Target, a cyclic nucleotide-binding domain-containing protein from Hyphomicrobiales: MALDDDILLLRKIATFRVLGPDALRVLAISSEKVHLRAGDVLFEEGEPADSAYIVIAGAVRMRRAIDKTLDEPTVVEEGALIGESALIVETHRPASAIAIQPCTLFKISRGVFMRMLESDVEAARSLRDMITRRLNAALDDLDTVLPRFEQKA

Starting minibinder: MTAEEALIAAAKELIKALEDPDTPDEKIKIKRDEFADTIREQLNDEDISLAEIFAMEESVEAVLKYIKKNQ

Folding the sequences together gives this model.
């Protein structure tokens, strides 16, 4: 499996698209592949989270205990990023993740991600700018959302 | 109380107001504006960390998801 293929995979993920080639190479070299069979549990709801996963192949079902009566749990497939917040903050898994078919995932630990940002000022700046833009867009949405009454939005 | 705790408190107050079907719309707007102002004030701090910005975004997205689910 070629390093260049891993870099191309990372570049397709919105969160990582803002990173330059050197940052992506560090992530690709320093991260690992995880292989699951159908039915294997990737992690359980409430478990401490210290890594994110990219689905390279297969499908993963995300299920929360509160959703136990729902007919259609969330399924994520190739190209999905699971657990973005775990790369940046101390957190816990908000849902269980279970492979529903054979899966290959790319695991990026918070330690790897934060060390990359510490060593690459441009990467850190680009990520900060991207997340700030996402926050400002969300604030703009919040300013226009009306729960139950008329407002031109 | 930390900046993070203040943000969480503001978000909880807004959600609590939304959960009560008798809350007047004007009160909901006030709580929404207070929540947004809390974020904007903290975001203007040049020393604000990446983790803090991310936590703010997550809080806003959670509130948006709640509002859209209940419209």
């Amino acid at each position: 499996m070629a390093l260049d293929d891993d870099i191309l995979l990372l570049r397709k993920i919105a969160t990582f698209r803002v990173l330059g080639p050197d940052a992506l190479r560090v992530l690709a070299i320093s991260s690992e592949k995880v292989h699951l069979r159908a039915g294997d549990v990737l992690f359980e709801e409430g478990e401490p989270a210290d890594s994110a996963y990219i689905v390279i192949a297969g499908a993963v079902r995300m299920r929360r205990a509160i959703d136990k009566t729902l007919d259609e749990p969330t399924v994520v497939e190739e190209g999905a990023l699971i657990g973005e917040s775990a790369l940046i903050v101390e957190t816990h898994r908000p849902a269980s993740a279970i492979a529903i078919q054979p899966c290959t995932l790319f695991k990026i630990s918070r330690g790897v991600f934060m060390r990359m940002l510490e060593s690459d000022v441009e990467a850190a700046r680009s990520l900060r700018d991207m997340i700030t833009r996402r926050l400002n867009a969300a604030l703009d949405d919040l300013d226009t959302v009306l729960p139950r009454f008329e407002q031109k939005a | 109380m930390t900046a993070e705790e203040a943000l969480i408190a503001a978000a909880k107050e807004l959600i609590k107001a939304l959960e009560d079907p008798d809350t007047p719309d004007e009160k909901i707007k006030i709580k929404r504006d207070e929540f947004a102002d809390t974020i904007r004030e903290q975001l203007n701090d040049e020393d604000i960390s990446l983790a803090e910005i991310f936590a703010m975004e997550e809080s806003v997205e959670a509130v948006l998801k709640y509002i859209k689910k209940n419209q």

The binder's second and third helices lie against a helical stretch of the target, from Arg128 to Val145, and reach the loop that follows it and a patch around Glu84 and Ile88. Nothing here is measured in a lab: the structures are computed, and each effect is judged from a model's assessment of the interface. All substitutions are in the binder.

## Variant 1

Arg40Met, Glu46Val and Gln71Asn replace an arginine grazing target Leu139 and Asp143, a glutamate without steady contacts, and a glutamine resting on target Pro147. Together they are expected to reduce affinity. None of the new residues holds the target, and binder Asp25 loses its salt bridge to target Arg148. The starting design stays.

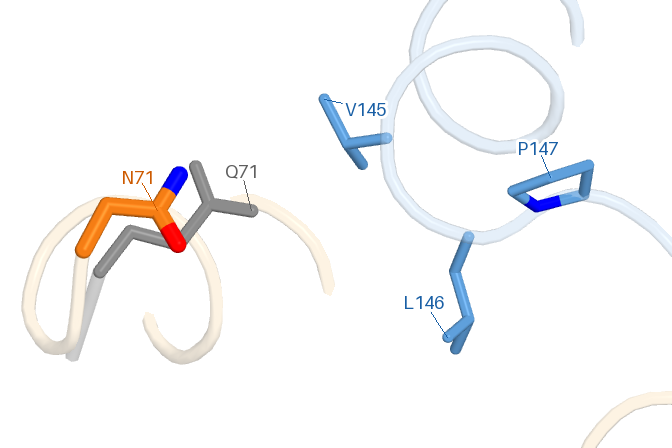
Gln71Asn near target Val145, Leu146 and Pro147, with the old side chain gray, the new one orange and target residues blue. Throughout, dashed lines are the polar contacts of just the one model drawn; a bond that most other predictions lack is treated as absent in the text.

## Variant 2

Ile28Trp, Arg32Val and Arg40Asn come next. Arg32 lies against target Leu142, while Ile28 brushes Arg148 and Arg40 brushes Leu139 and Asp143. A large reduction in affinity is expected, and the set is dropped. Val32 still meets Leu142, but Trp28 finds little to hold. Removing both arginines near the acidic target Asp143 may be costly.

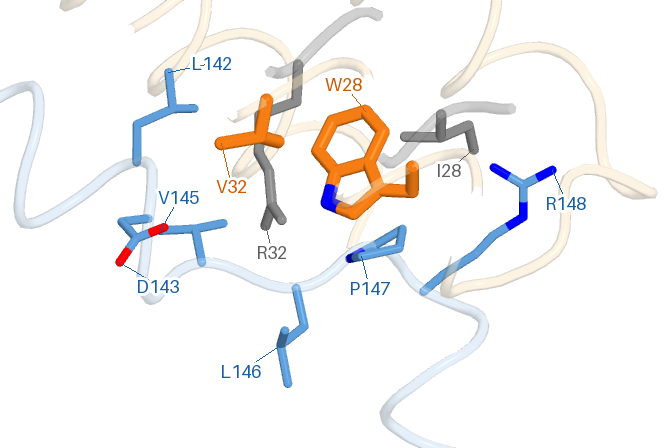
Arg32Val and Ile28Trp beside target Leu142, Asp143, Leu146 and Arg148.

## Variant 3

Ile39Met alters a residue packed against target Leu135 and Leu139, while Ser49Asp and Ala51Gly alter light contacts with target Arg128 and with Ile88 and Val89, respectively. The combination is expected to reduce affinity and is not kept. Met39 loses Leu135, and glycine may loosen the third helix, though neither effect is isolated.

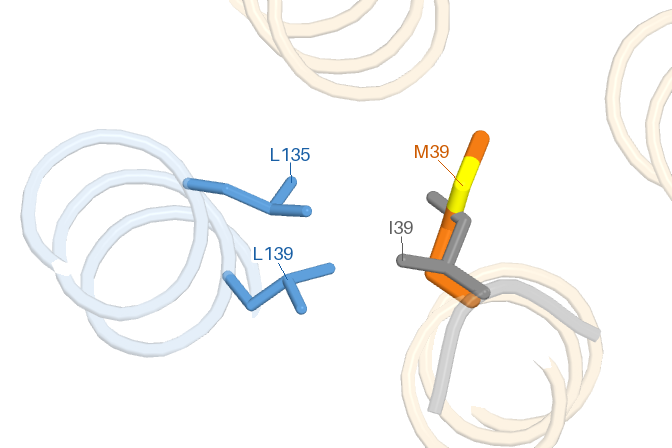
Ile39Met with target Leu135 and Leu139.

## Variant 4

Leu64Ile reshapes a side chain touching target Ala138, Asp141 and Leu142. Expected affinity is essentially unchanged. Isoleucine gives up Ala138 but retains the other contacts, which seems sufficient here. Leu64 stays.

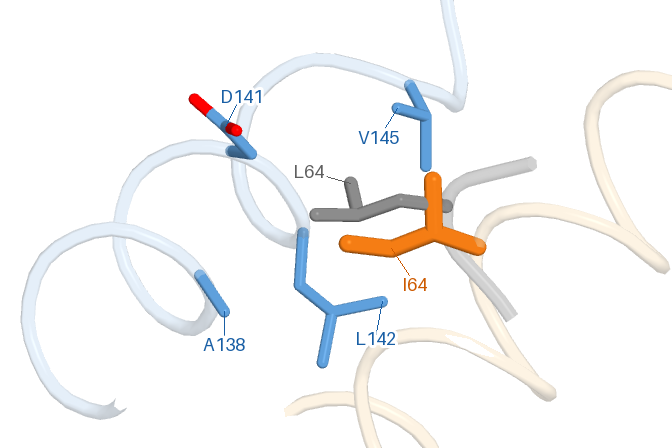
Leu64Ile among target Ala138, Asp141, Leu142 and Val145.

## Variant 5

Arg32Lys changes the basic residue lying on target Leu142. No appreciable shift in affinity is expected, so the starting design remains the best design so far. Lysine adds packing with target Leu146 and a salt bridge to Asp143, perhaps offset by the loss of the bridge from binder Asp25 to target Arg148.

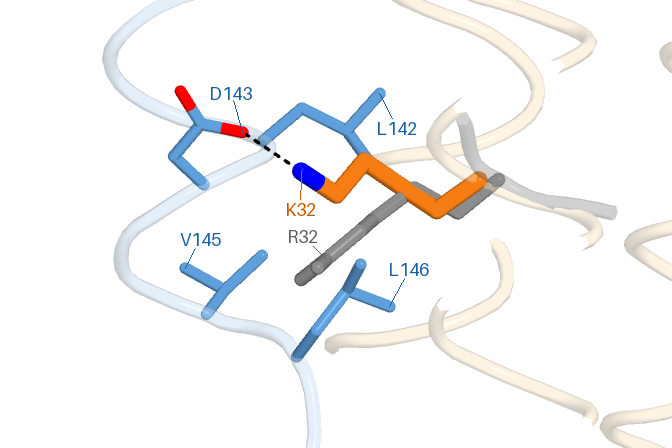
Arg32Lys beside target Leu142, Asp143 and Leu146.

## Variant 6

Arg32Lys, at the Leu142 contact, now joins Thr23Ser and Asp25Asn. Thr23 makes a backbone hydrogen bond to target Arg148, and Asp25 pairs with Arg148 and touches Phe149. This variant is expected to enhance affinity and becomes the best design so far.

Ser23 and Asn25 let go of the target. Lys32 packs against Leu142 and Leu146, pairs with Asp143 and hydrogen-bonds to the Leu146 backbone. Binder Asp33 takes over the Arg148 bridge, and Ile28 reaches Leu146. Since Lys32 alone is neutral, the accompanying changes probably help the target loop settle differently.

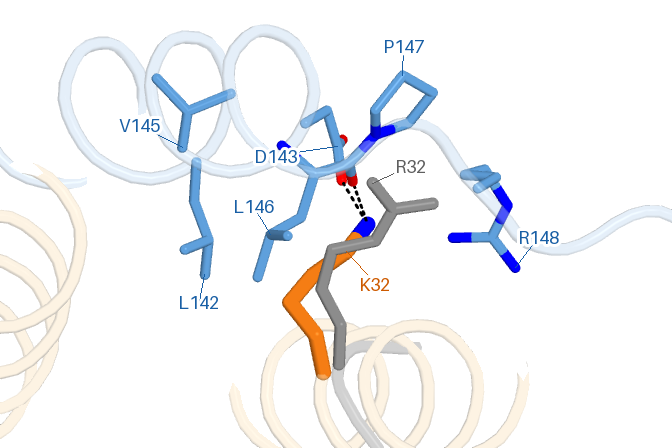
Arg32Lys with target Leu142, Asp143, Leu146 and Arg148.

## Variant 7

Ser49Asn enlarges a loop residue that only skims target Arg128. It is expected to reduce affinity, so Ser49 stays. Asparagine skims Arg128 too, yet distant contacts with target Leu146 and Arg148 disappear. The local contacts do not explain why.

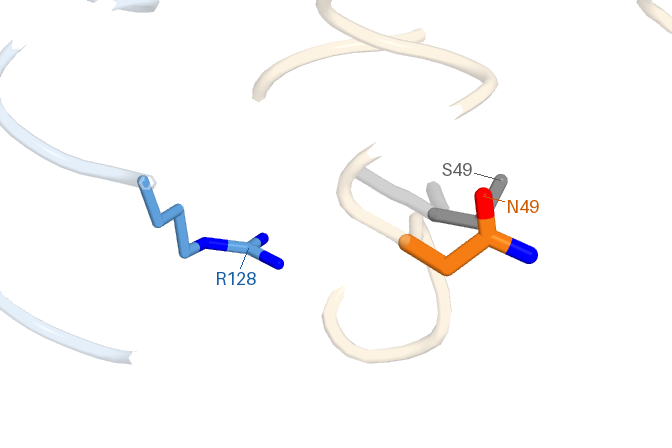
Ser49Asn next to target Arg128.

## Variant 8

Glu26Asp, Lys32Glu and Glu46Arg alter, respectively, a contact with target Phe149, the network around Asp143 and Leu146, and a faint contact with Arg128. Affinity is expected to fall sharply, and the variant is discarded. Asp26 and Arg46 hold nothing steadily. Glu32 keeps its packing but puts a negative charge beside Asp143, making repulsion a likely contributor.

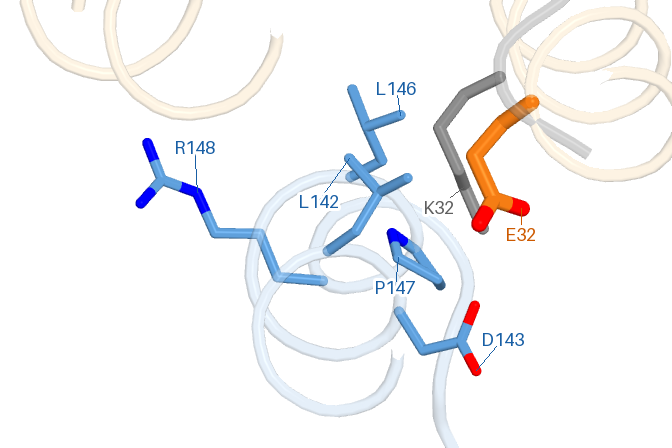
Lys32Glu near target Leu142, Asp143 and Leu146.

## Variant 9

Lys29Glu, Lys32Met and Ile67Tyr are combined. Lys29 touches target Pro147 and Phe149, Lys32 pairs with Asp143, and Ile67 touches Val145 and Leu146. The set is expected to reduce affinity greatly and is left behind. Glu29 and Tyr67 gain hydrogen bonds to the target backbone, but Glu29 loses Pro147, and Met32 retains only lysine's packing. This suggests, without isolating it, that the charge at 32 matters.

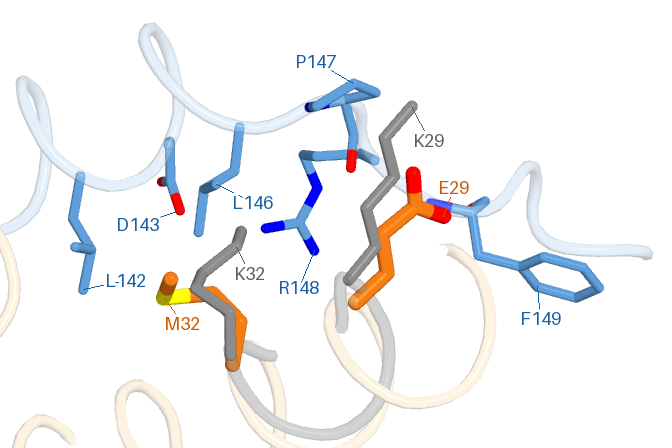
Lys32Met and Lys29Glu beside target Asp143, Leu146, Pro147 and Phe149.

## Variant 10

Phe54Lys replaces an aromatic ring lying against target Glu84, Ser85, Ile88 and Ile131. Enhanced affinity is expected, and this becomes the best design so far. Lysine forms a salt bridge with Glu84 while packing against Ser85, Ile88 and Val89, and binder Glu58 gains a hydrogen bond to Ser85. A long chain with a charged tip seems to suit this partly polar patch, despite nearby target Arg134.

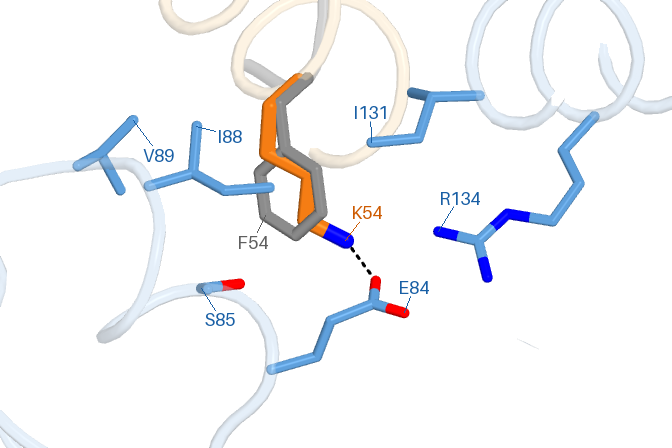
Phe54Lys among target Glu84, Ser85, Ile88, Val89 and Arg134.

## Variant 11

Leu64Ile returns on the updated binder, where leucine still touches target Ala138, Asp141 and Leu142. This time it is expected to reduce affinity, so leucine stays. Isoleucine keeps these contacts and adds Val145, but binder Lys32 loses its hydrogen bond to target Leu146. Given the earlier neutral result, the cost probably depends on how the target loop sits.

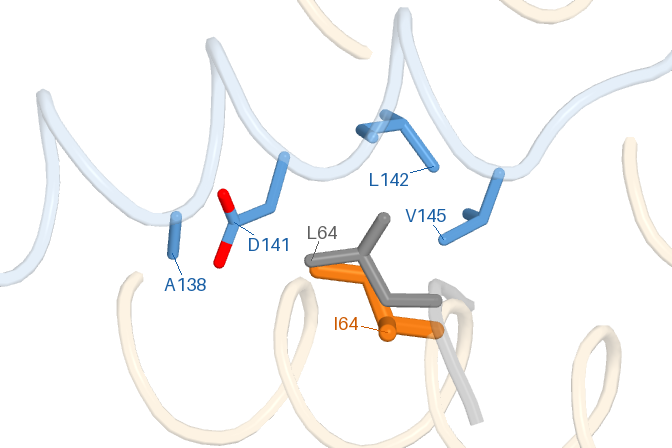
Leu64Ile with target Ala138, Asp141, Leu142 and Val145.

## Variant 12

Ala51Ile adds bulk where alanine grazes target Ile88 and Val89. Expected affinity holds level, and the substitution is not adopted. Isoleucine also merely grazes them, suggesting a position at the interface's edge.

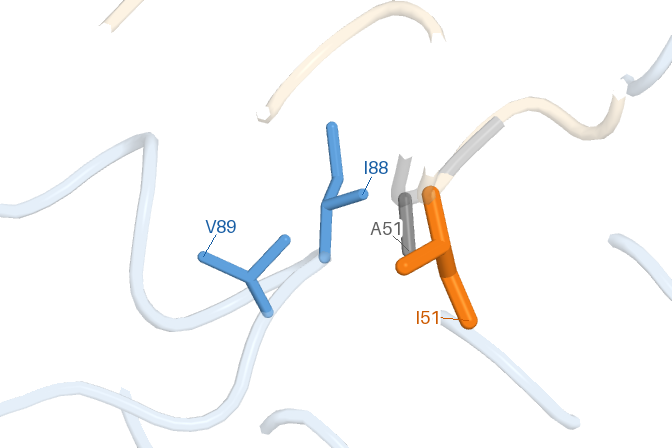
Ala51Ile near target Ile88 and Val89.

## Variant 13

Leu43Met changes a residue resting on target Leu135. It is expected to leave affinity about the same, and Leu43 is retained. Methionine makes the same contact, so either long nonpolar chain appears adequate.

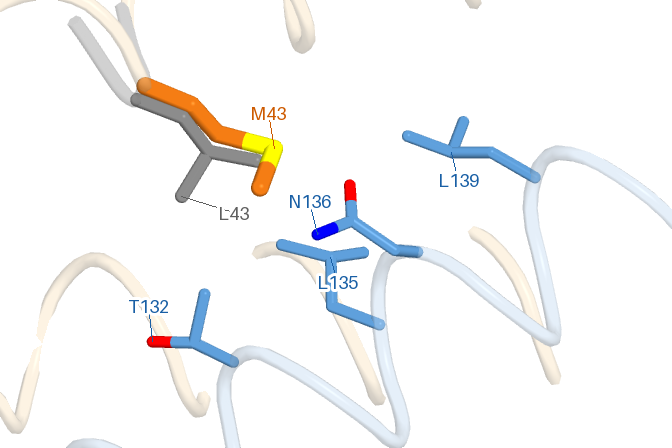
Leu43Met against target Leu135, with Thr132, Asn136 and Leu139.

## Variant 14

Glu26Tyr, Glu57Val and Val60Leu arrive together. Glu26 touches target Phe149, Glu57 pairs with Arg134 and touches Leu135, and Val60 meets Leu135, Ala138 and Leu139. A steep drop in affinity is expected, and none is kept. Tyr26 retains Phe149, Val57 loses the salt bridge, and Leu60 trades Leu135 for Leu142. Binder Glu61 picks up Arg134, but Arg40 loses target Leu139 and Asp140, so disturbed central packing may contribute.

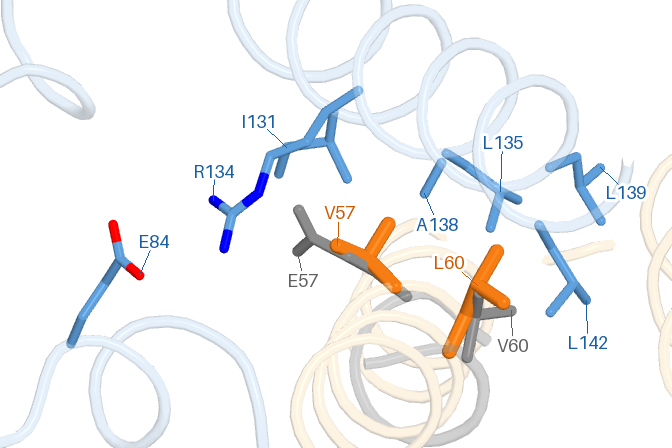
Val60Leu and Glu57Val beside target Arg134, Leu135, Leu139 and Leu142.

## Variant 15

Ile28Val, Leu50Phe and Glu57Met alter residues contacting, respectively, target Leu146, Ile88 and Arg128, and Arg134 and Leu135. They are expected to reduce affinity severely and are set aside. The model cannot place this binder reliably, so no new contacts can be read. Crowding at 50 and the lost charge at 57 are possible causes.

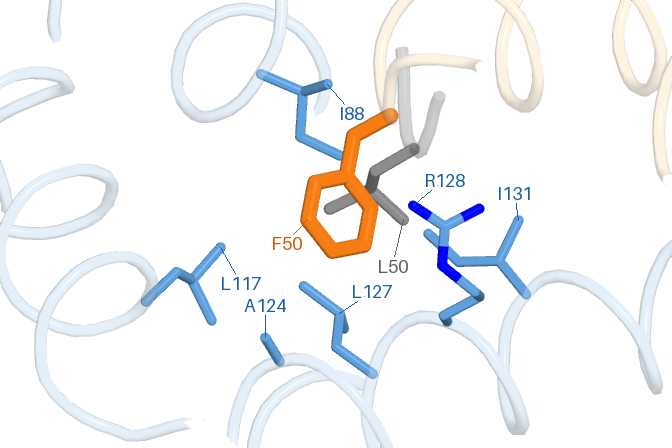
Leu50Phe near target Ile88, Leu117, Arg128 and Ile131.

## Variant 16

Leu50Tyr alone changes the leucine packed against target Ile88 and Arg128. Much lower affinity is expected, so leucine remains. Tyrosine touches the same residues, but distant contacts with target Leu146 and Phe149 vanish. The larger ring may shift the whole binder, which would also fit the result with phenylalanine.

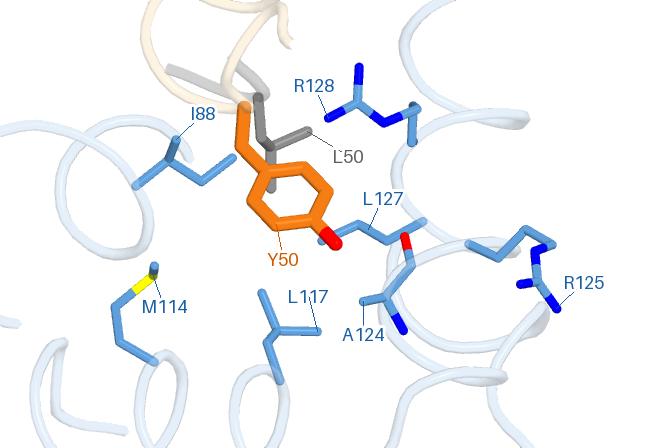
Leu50Tyr among target Ile88, Leu117, Leu127 and Arg128.

## Variant 17

Asp33Glu, Leu43Ala and Lys69Arg are combined. Asp33 bonds to target Arg148 and the Phe149 backbone, Leu43 rests on Leu135, and Lys69 lies near target Arg64. The variant is expected to reduce affinity and is not kept. Arg69 gains a bridge to target Asp67, but Glu33 disengages, Ala43 scarcely reaches Leu135, and packing against Phe149 is lost. These losses probably outweigh the gain.

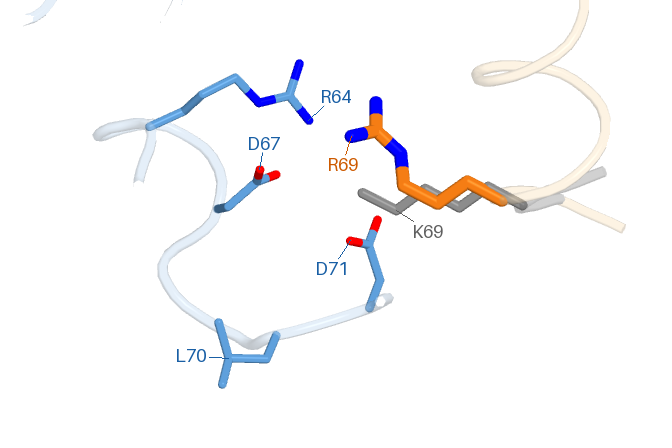
Lys69Arg near target Arg64, Asp67, Leu70 and Asp71.

## What the target asks of a binder

The best design overall is variant 10, carrying Thr23Ser, Asp25Asn, Arg32Lys and Phe54Lys. Its interface is modelled with confidence, and its affinity is expected to exceed that of the starting design.

Final sequence: MTAEEALIAAAKELIKALEDPDSPNEKIKIKKDEFADTIREQLNDEDISLAEIKAMEESVEAVLKYIKKNQ

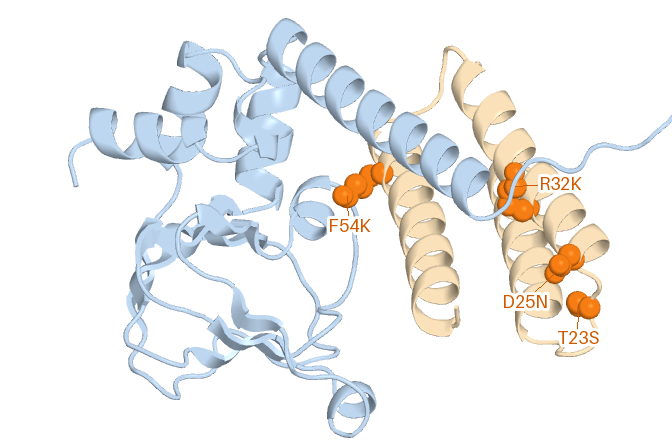
The final complex, with the target pale blue, the binder pale orange and side chains that differ from the start as orange spheres.

The predictions favor a nonpolar center, with binder Phe35, Ile39, Leu43, Met56, Val60 and Leu64 covering target Leu135, Ala138, Leu139 and Leu142. Methionine is tolerated at 43. At one end, they favor leucine at 50 against target Ile88 and Arg128, and lysine at 54 facing Glu84, the clearest isolated gain. At the other, they favor Lys32 facing target Asp143 and Leu146, together with Ser23 and Asn25.

Evidence from combined substitutions also supports keeping binder Asp33 opposite target Arg148 and Glu57 opposite Arg134. The predictions argue against aromatic rings at 50, asparagine at 49, isoleucine at 64 in the final binder and, less directly, an uncharged or acidic residue at 32.